# Reading side-chain swaps in a minibinder

The binder covers a surface made of a strand, neighbouring nonpolar side chains and several loops, including the start of the target's chain. The target is a glyoxalase/fosfomycin resistance/dioxygenase domain-containing protein from Micavibrio aeruginosavorus. All structures and binding outcomes here come from computer modelling, not measurement.

Target sequence: MGSFYPILVSEKLIDTVNFYEDFFGFVPAIEKDGYVMLKGHDNPDLKIAIFDAKHECVSERVPPVQGLIISLEVADAKAAYDRLYMEGLELYKEYGHDIHGKPHFVVYDPNRVLVNVHEKTLVPDCLPF

Starting binder: SDGMKVVFEFVDPDNPDAPPYQGPMGVEVDDDESDEELDEAFAGAPEYAQETMKAMAKIIRNH

Co-folded model of the target and the binder:
Amino acid sequence: MGSFYPILVSEKLIDTVNFYEDFFGFVPAIEKDGYVMLKGHDNPDLKIAIFDAKHECVSERVPPVQGLIISLEVADAKAAYDRLYMEGLELYKEYGHDIHGKPHFVVYDPNRVLVNVHEKTLVPDCLPF
Amino acid sequence: SDGMKVVFEFVDPDNPDAPPYQGPMGVEVDDDESDEELDEAFAGAPEYAQETMKAMAKIIRNH
């Protein structure tokens, strides 16, 4: 029926949708009052759901998410960094290599969730910071 | 090409230097699963990640 995917609870629903759409190529697939489902433009199996913090499905049921990292695998992390650098995104970690030697950088989303953009290919390992 | 992948991870608030726990990819959430079945699916995860993943799974099932 469906797969497990990240759910973001946000006080900044529209800003958050715009962030993932504008910078990472997600598209809104479902839009309801206080809820947006994002899917990857070229891969509909990539899903992120965003709920307004006051939405009835989440307001009393989901604890505040702390320590959440969304890892996005991209083909060319340097090209993504150069493009996003010109957009003025707030960096948690500038472009470089992780302790395994893989290219990556880390930005904040509008909710201060960490977004790790990296060139891992299949199943990502845990990421030291 | 493989395309973009999404994985989410959780940091232990009591030990932020430890490697983050990687959330499951490929876990199926069917609309007829009971709360008990969903709770069991994540019982192997660290406590700091379990409640959030269980809540996410129940929202996914119901939505």
């Amino acid at each position: 029926m469906g797969s497990f995917y990240p759910i973001l609870v946000s006080e900044k629903l529209i800003d958050t949708v715009n962030f993932y759409e504008d910078f990472f190529g997600f598209v809104p697939a479902i839009e309801k009052d206080g809820y947006v489902m994002l899917k990857g433009h070229d891969n509909p199996d990539l899903k992120i759901a965003i709920f307004d913090a006051k939405h009835e499905c989440v307001s009393e049921r989901v604890p505040p998410v702390q320590g959440l990292i969304i890892s996005l695998e991209v083909a060319d992390a340097k090209a993504a960094y150069d493009r996003l650098y010109m957009e003025g995104l707030e960096l948690y970690k500038e472009y470089g290599h992780d302790i395994h030697g893989k290219p990556h950088f880390v930005v904040y989303d509008p909710n201060r969730v960490l977004v790790n953009v990296h060139e891992k290919t299949l199943v990502p390992d845990c990421l030291p910071f | 090409s493989d395309g973009m992948k999404v994985v989410f991870e959780f940091v232990d608030p009591d030990n932020p230097d430890a490697p983050p726990y990687q959330g499951p990819m490929g876990v199926e959430v069917d609309d007829d699963e009971s709360d008990e079945e969903l709770d069991e699916a994540f019982a192997g995860a660290p406590e700091y990640a379990q409640e959030t993943m269980k809540a996410m799974a129940k929202i996914i099932r119901n939505h």

The 63-residue binder pairs its strand with the target's, while its second helix lies across target Phe4, Ile7 and Phe51. Every swap is in the binder, and each candidate is made from and compared with the best design so far.

## G3A

What does adding a methyl group in the binder's opening loop do?

Result: Computed binding goes up. Gly3 only grazes target Glu73, whereas Ala3 makes a backbone hydrogen bond with target Phe24 and rests against Phe26 and Leu72. A small nonpolar group probably helps seat the loop on this greasy patch. G3A is kept.

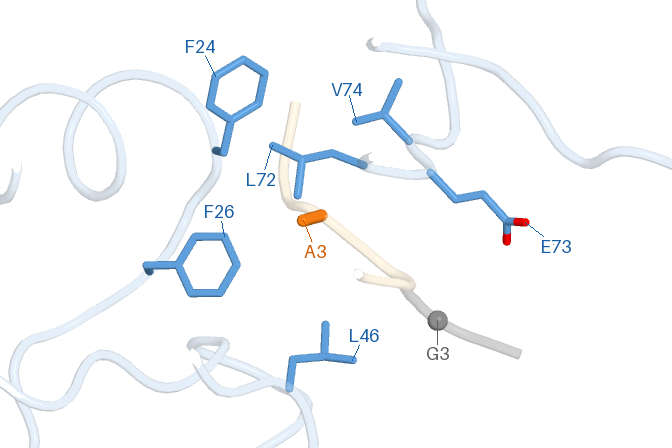
G3A near target Phe24, Phe26 and Leu72, with the old side chain gray, the new one orange and target residues blue. Dashes in these pictures mark polar contacts in a single prediction; the discussion ignores those that don't recur across predictions.

## E28I

Can a branched hydrocarbon replace this loop's acid?

Result: The candidate ranks far worse. Glu28 lies against target Met1, but with Ile28 the binder cannot be placed reliably. That one contact does not explain so large a drop.

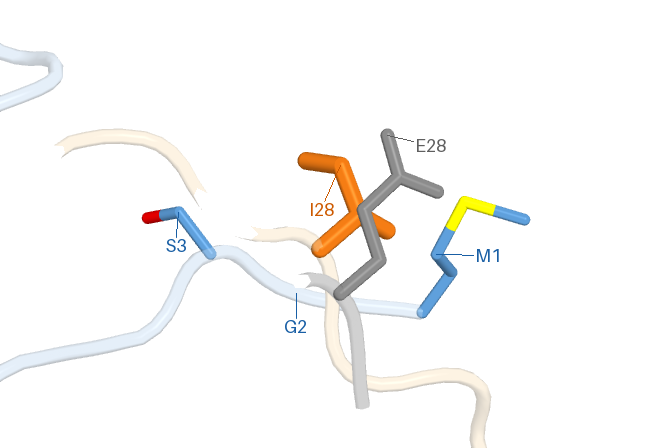
E28I beside target Met1, Gly2 and Ser3.

## A57S

How does a hydroxyl fare in the second helix?

Result: The modelled interaction gets much weaker. Ala57 touches target Phe4, and the serine version has no dependable binding position. Burying a polar group against that ring may be costly.

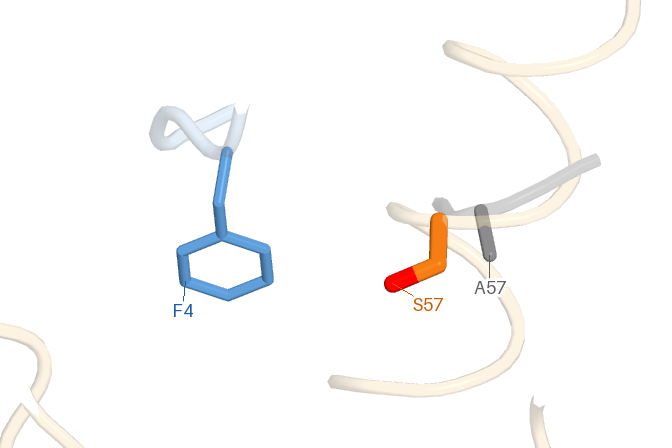
A57S beside target Phe4.

## F10L and P20S

What follows from leucine in the strand and serine in a nearby loop?

Result: The pair is expected to hurt. Phe10 covers target Leu68 and Pro20 meets target Ile69; afterwards, the docking is uncertain. Lost nonpolar coverage or a looser loop could be responsible, and the swaps cannot be separated.

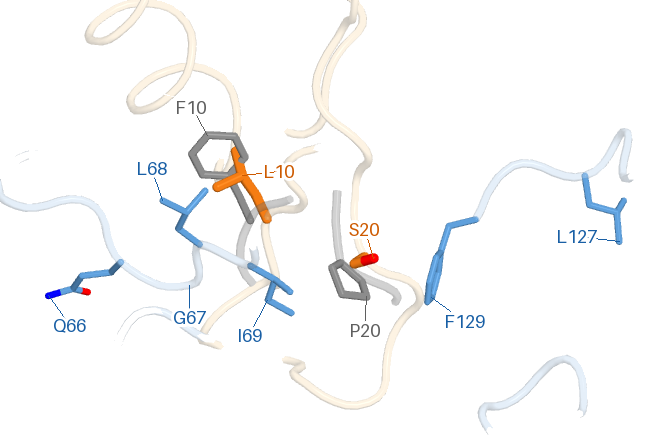
F10L and P20S near target Leu68 and Ile69.

## F8I

What happens when the strand trades a ring for a branched side chain?

Result: Computed binding rises sharply. Phe8 contacts target Pro6, Leu68 and Ile70. Ile8 keeps the first two, and binder Val6 now reaches target Pro6. Isoleucine favors strands and may fit this space with less crowding. F8I is carried forward.

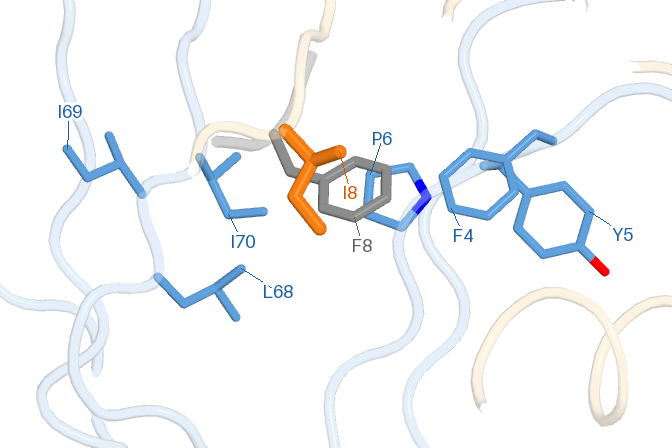
F8I among target Pro6, Leu68 and Ile70.

## I59A

What does shortening this side chain on the second helix do?

Result: The candidate ranks worse. Ile59 spans target Ile7, Phe51 and Val58, while Ala59 reaches only Phe51, probably leaving the nonpolar patch underfilled.

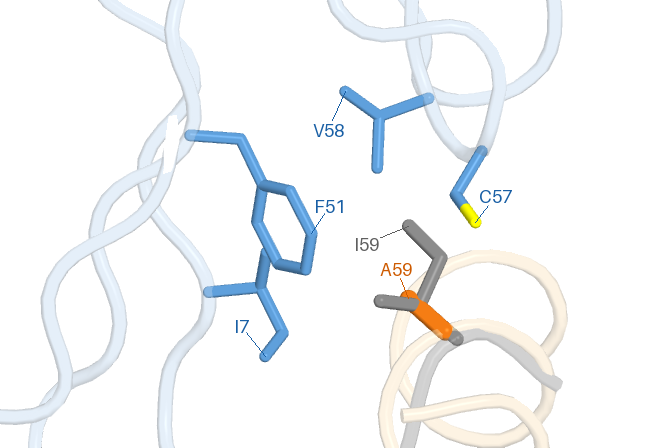
I59A near target Ile7, Phe51 and Val58.

## A3I

How does a larger side chain fare at position 3?

Result: Computed binding holds steady. Ile3 leans on target Phe24, Leu46 and Leu72, but gives up alanine's backbone bond to Phe24 and contact with Phe26. Gains and losses seem to cancel, so Ala3 stays.

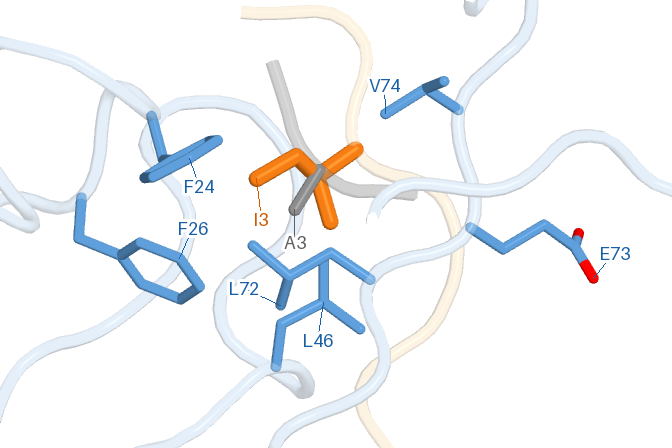
A3I near target Phe24, Leu46 and Leu72.

## D2P

Does exchanging an acid for proline in the opening loop matter?

Result: The ranking is about the same. Asp2 touches target Gly25 and sits near the like charge of target Asp42. Pro2 removes that charge but only skims the surface, perhaps an even trade. It is not adopted here.

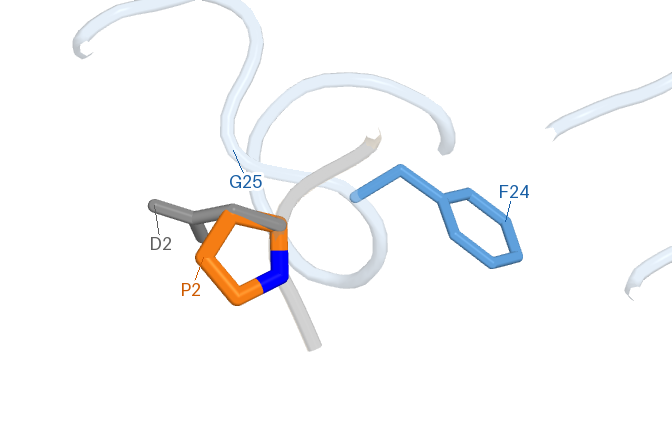
D2P beside target Phe24 and Gly25.

## V6S, F10L and V27A

What do two strand swaps and a loop swap do together?

Result: The modelled interaction becomes far weaker. Val6 nestles among target Pro6, Phe26, Leu46, Ile48 and Leu72, Phe10 covers Leu68, and Val27 bonds to Phe4 through the backbone. No trustworthy complex emerges after the swaps. Serine in a greasy pocket is a plausible cause, though none is isolated.

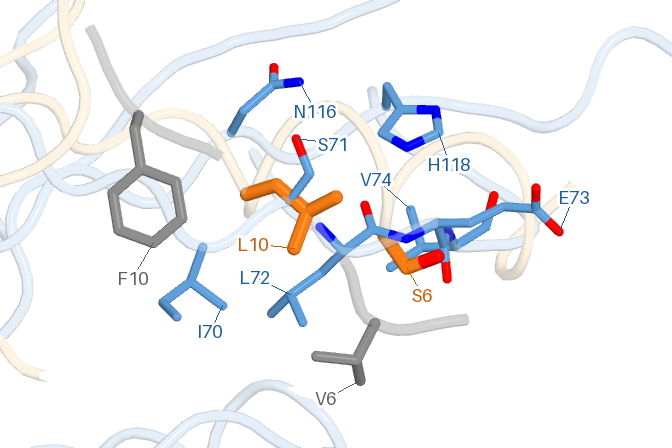
V6S and F10L, overlaid on the earlier design's pose, near target Ile70, Ser71 and Leu72.

## M4V

Can valine stand in for methionine at the start of the strand?

Result: Computed binding barely moves. Val4 keeps the backbone bond to target Glu73 and touches that residue, replacing methionine's contacts with Val74 and Ala75. Met4 remains.

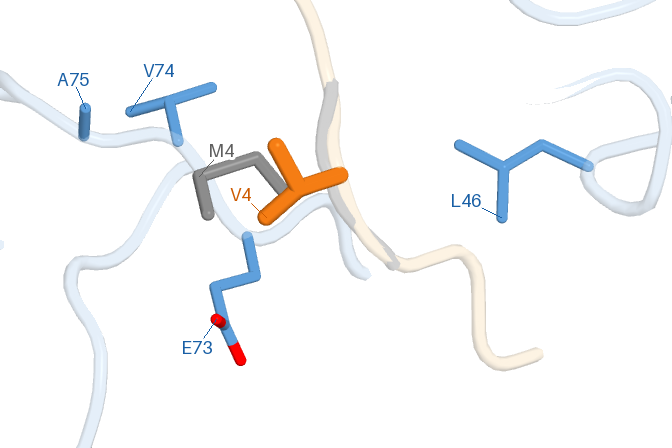
M4V near target Glu73, Val74 and Ala75.

## M4E

What about an acid at the same position?

Result: The candidate ranks about level. Glu4 loses methionine's packing and brings like charge near target Glu73, yet the backbone bond survives. That bond apparently matters more than the side chain. Met4 stays.

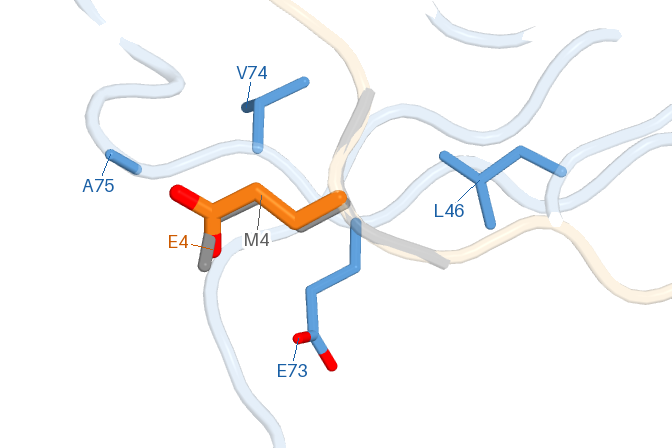
M4E near target Glu73, Val74 and Ala75.

## V11I and N62D

What comes of enlarging a loop residue and adding an acid to the second helix?

Result: The pair is expected to help. Ile11 repeats valine's backbone bond to target Gly67 and contact with Ile69. Asn62 has no lasting partner, whereas Asp62 forms a salt bridge with target Arg61. That attraction could explain the gain, although the swaps arrive together. Both are kept.

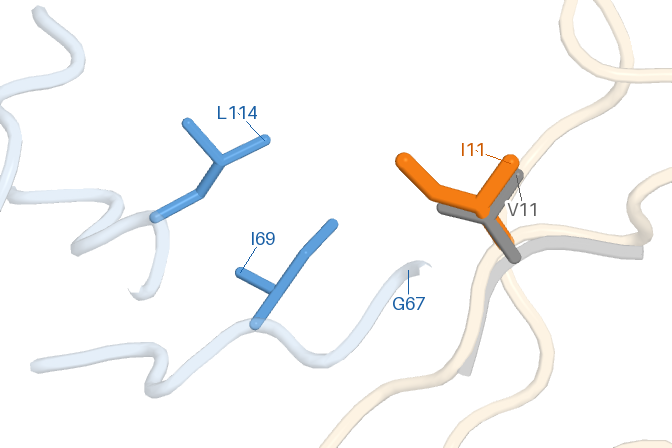
V11I near target Gly67 and Ile69.

## E9D, I60V and H63Y

How do two shorter side chains and a larger terminal ring fare?

Result: Computed binding drops steeply. Asp9 keeps the backbone bond to target Ile69 but trades packing on Ile69 and Ser71 for a hydrogen bond to Ser71. Val60 retains target Tyr5 and Ile7 but loses Phe4. Tyr63 adds a hydrogen bond to target His55. The new polar bonds may not repay the lost packing, but no single swap can be blamed.

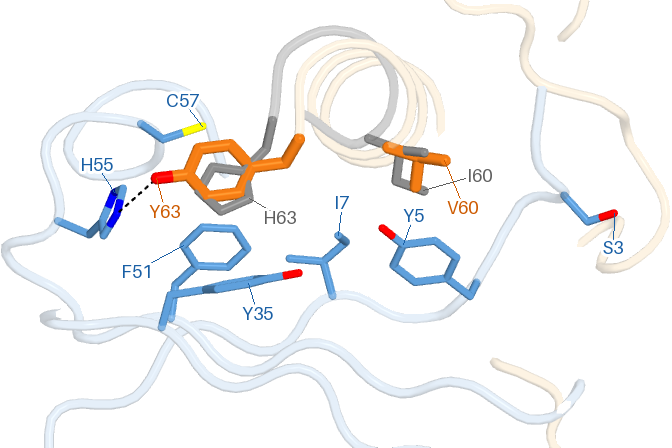
H63Y and I60V near target Tyr5, Ile7 and His55.

## I11T, P20E and E28L

What happens when three loop positions change polarity?

Result: This candidate ranks much worse. Thr11 keeps the backbone bond to target Gly67, but positions 11 and 20 both lose contact with target Ile69. Leu28 gains packing on target Met1 and Ser3, where glutamate is only loosely engaged. Uncovering Ile69 may contribute, as may another hydrocarbon at position 28.

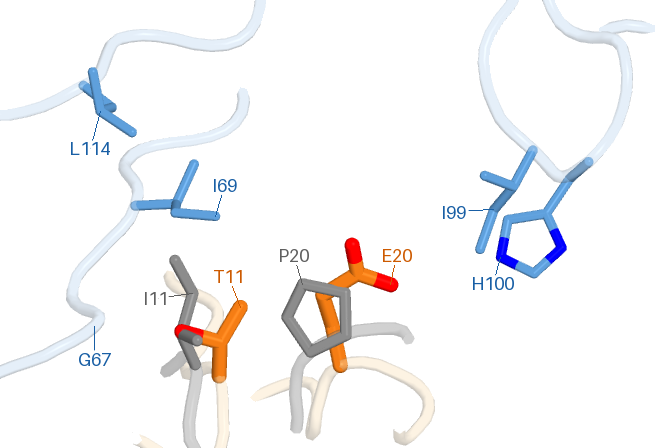
I11T and P20E near target Gly67, Ile69 and Ile99.

## D2P, Q22T and A41L

What does proline at position 2 do alongside swaps in a later loop and the first helix?

Result: The modelled interaction gets stronger. Pro2 again sheds the charge near target Asp42 and the packing on Gly25. Positions 22 and 41 make no sustained target contact before or after, yet the second helix newly meets target Pro63 and Pro64. Since D2P alone made little difference earlier, an indirect change in binder shape is plausible. All three are carried forward.

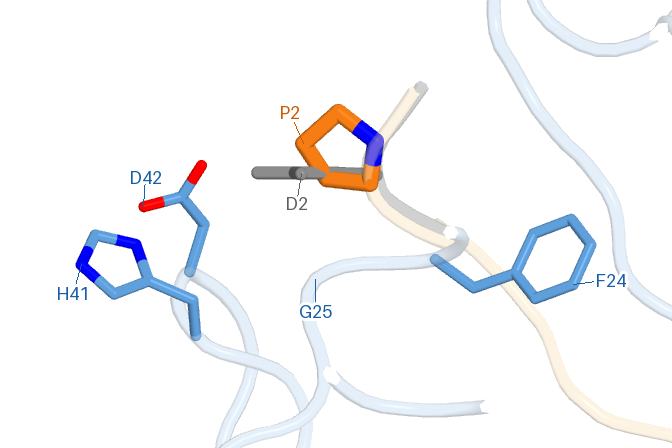
D2P near target Phe24, Gly25 and Asp42.

## I11V

What does restoring valine at position 11 do?

Result: Computed binding is essentially unchanged. Both residues bond to target Gly67 and touch Ile69, though binder Glu9 and Pro20 lose their packing on Ile69. This hints that N62D supplied the earlier pair's gain. Ile11 stays.

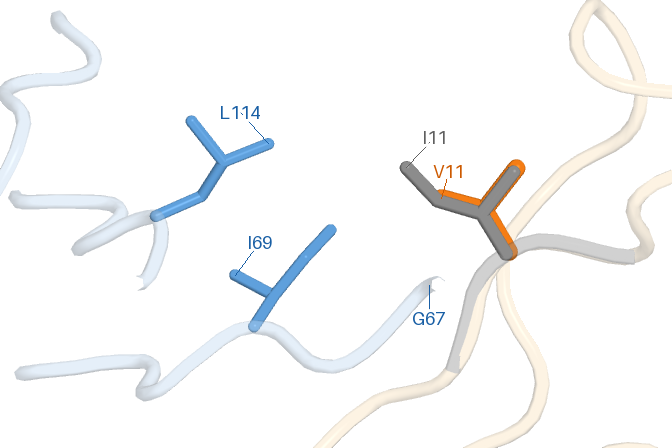
I11V near target Gly67 and Ile69.

## E9Q and F10N

How do two amides fare in the strand?

Result: The pair is expected to hurt greatly. Glu9 lies along target Ile69 and Ser71, and Phe10 covers Leu68; with the amides, the binder's placement is unresolved. Asparagine seems a poor match for leucine, but E9Q may also contribute.

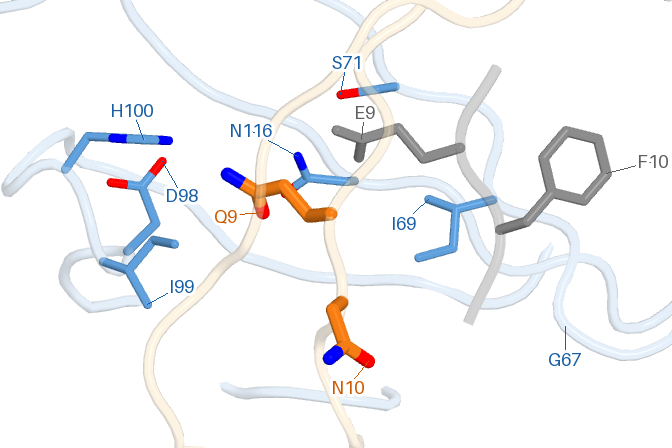
E9Q and F10N, overlaid on the earlier design's pose, near target Gly67, Ile69 and Ser71.

## The best design overall

The best design carries D2P, G3A, F8I, V11I, Q22T, A41L and N62D. It ranks far better than the start, with a confidently predicted interface.

Final binder: SPAMKVVIEFIDPDNPDAPPYTGPMGVEVDDDESDEELDELFAGAPEYAQETMKAMAKIIRDH

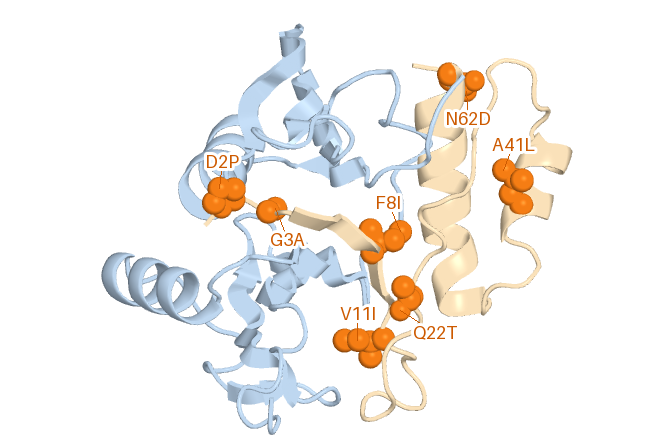
The final complex, with the target pale blue, the binder pale orange and side chains that differ from the start as orange spheres.

## What this target wants

The predictions favor a strand bonded through its backbone to target Gly67, Ile69, Ser71 and Glu73, with nonpolar side chains that fit the adjoining surface. Isoleucine suits binder position 8 much better than phenylalanine, alanine or isoleucine serves at 3, and valine or isoleucine at 11. Position 4 tolerates varied chemistry. Val6, Phe10 and Pro20 look worth preserving, though they change only in combinations.

On the second helix, the models favor Ala57 against target Phe4 and a bulky Ile59 over target Ile7, Phe51 and Val58. Keeping Ile60 on Phe4 and placing an acid at binder position 62, opposite target Arg61, have less direct support.

The predictions argue against serine at binder position 57, alanine at 59 and isoleucine at 28, and more tentatively against polar swaps that uncover target Leu68, Ile69 or the pocket around binder Val6.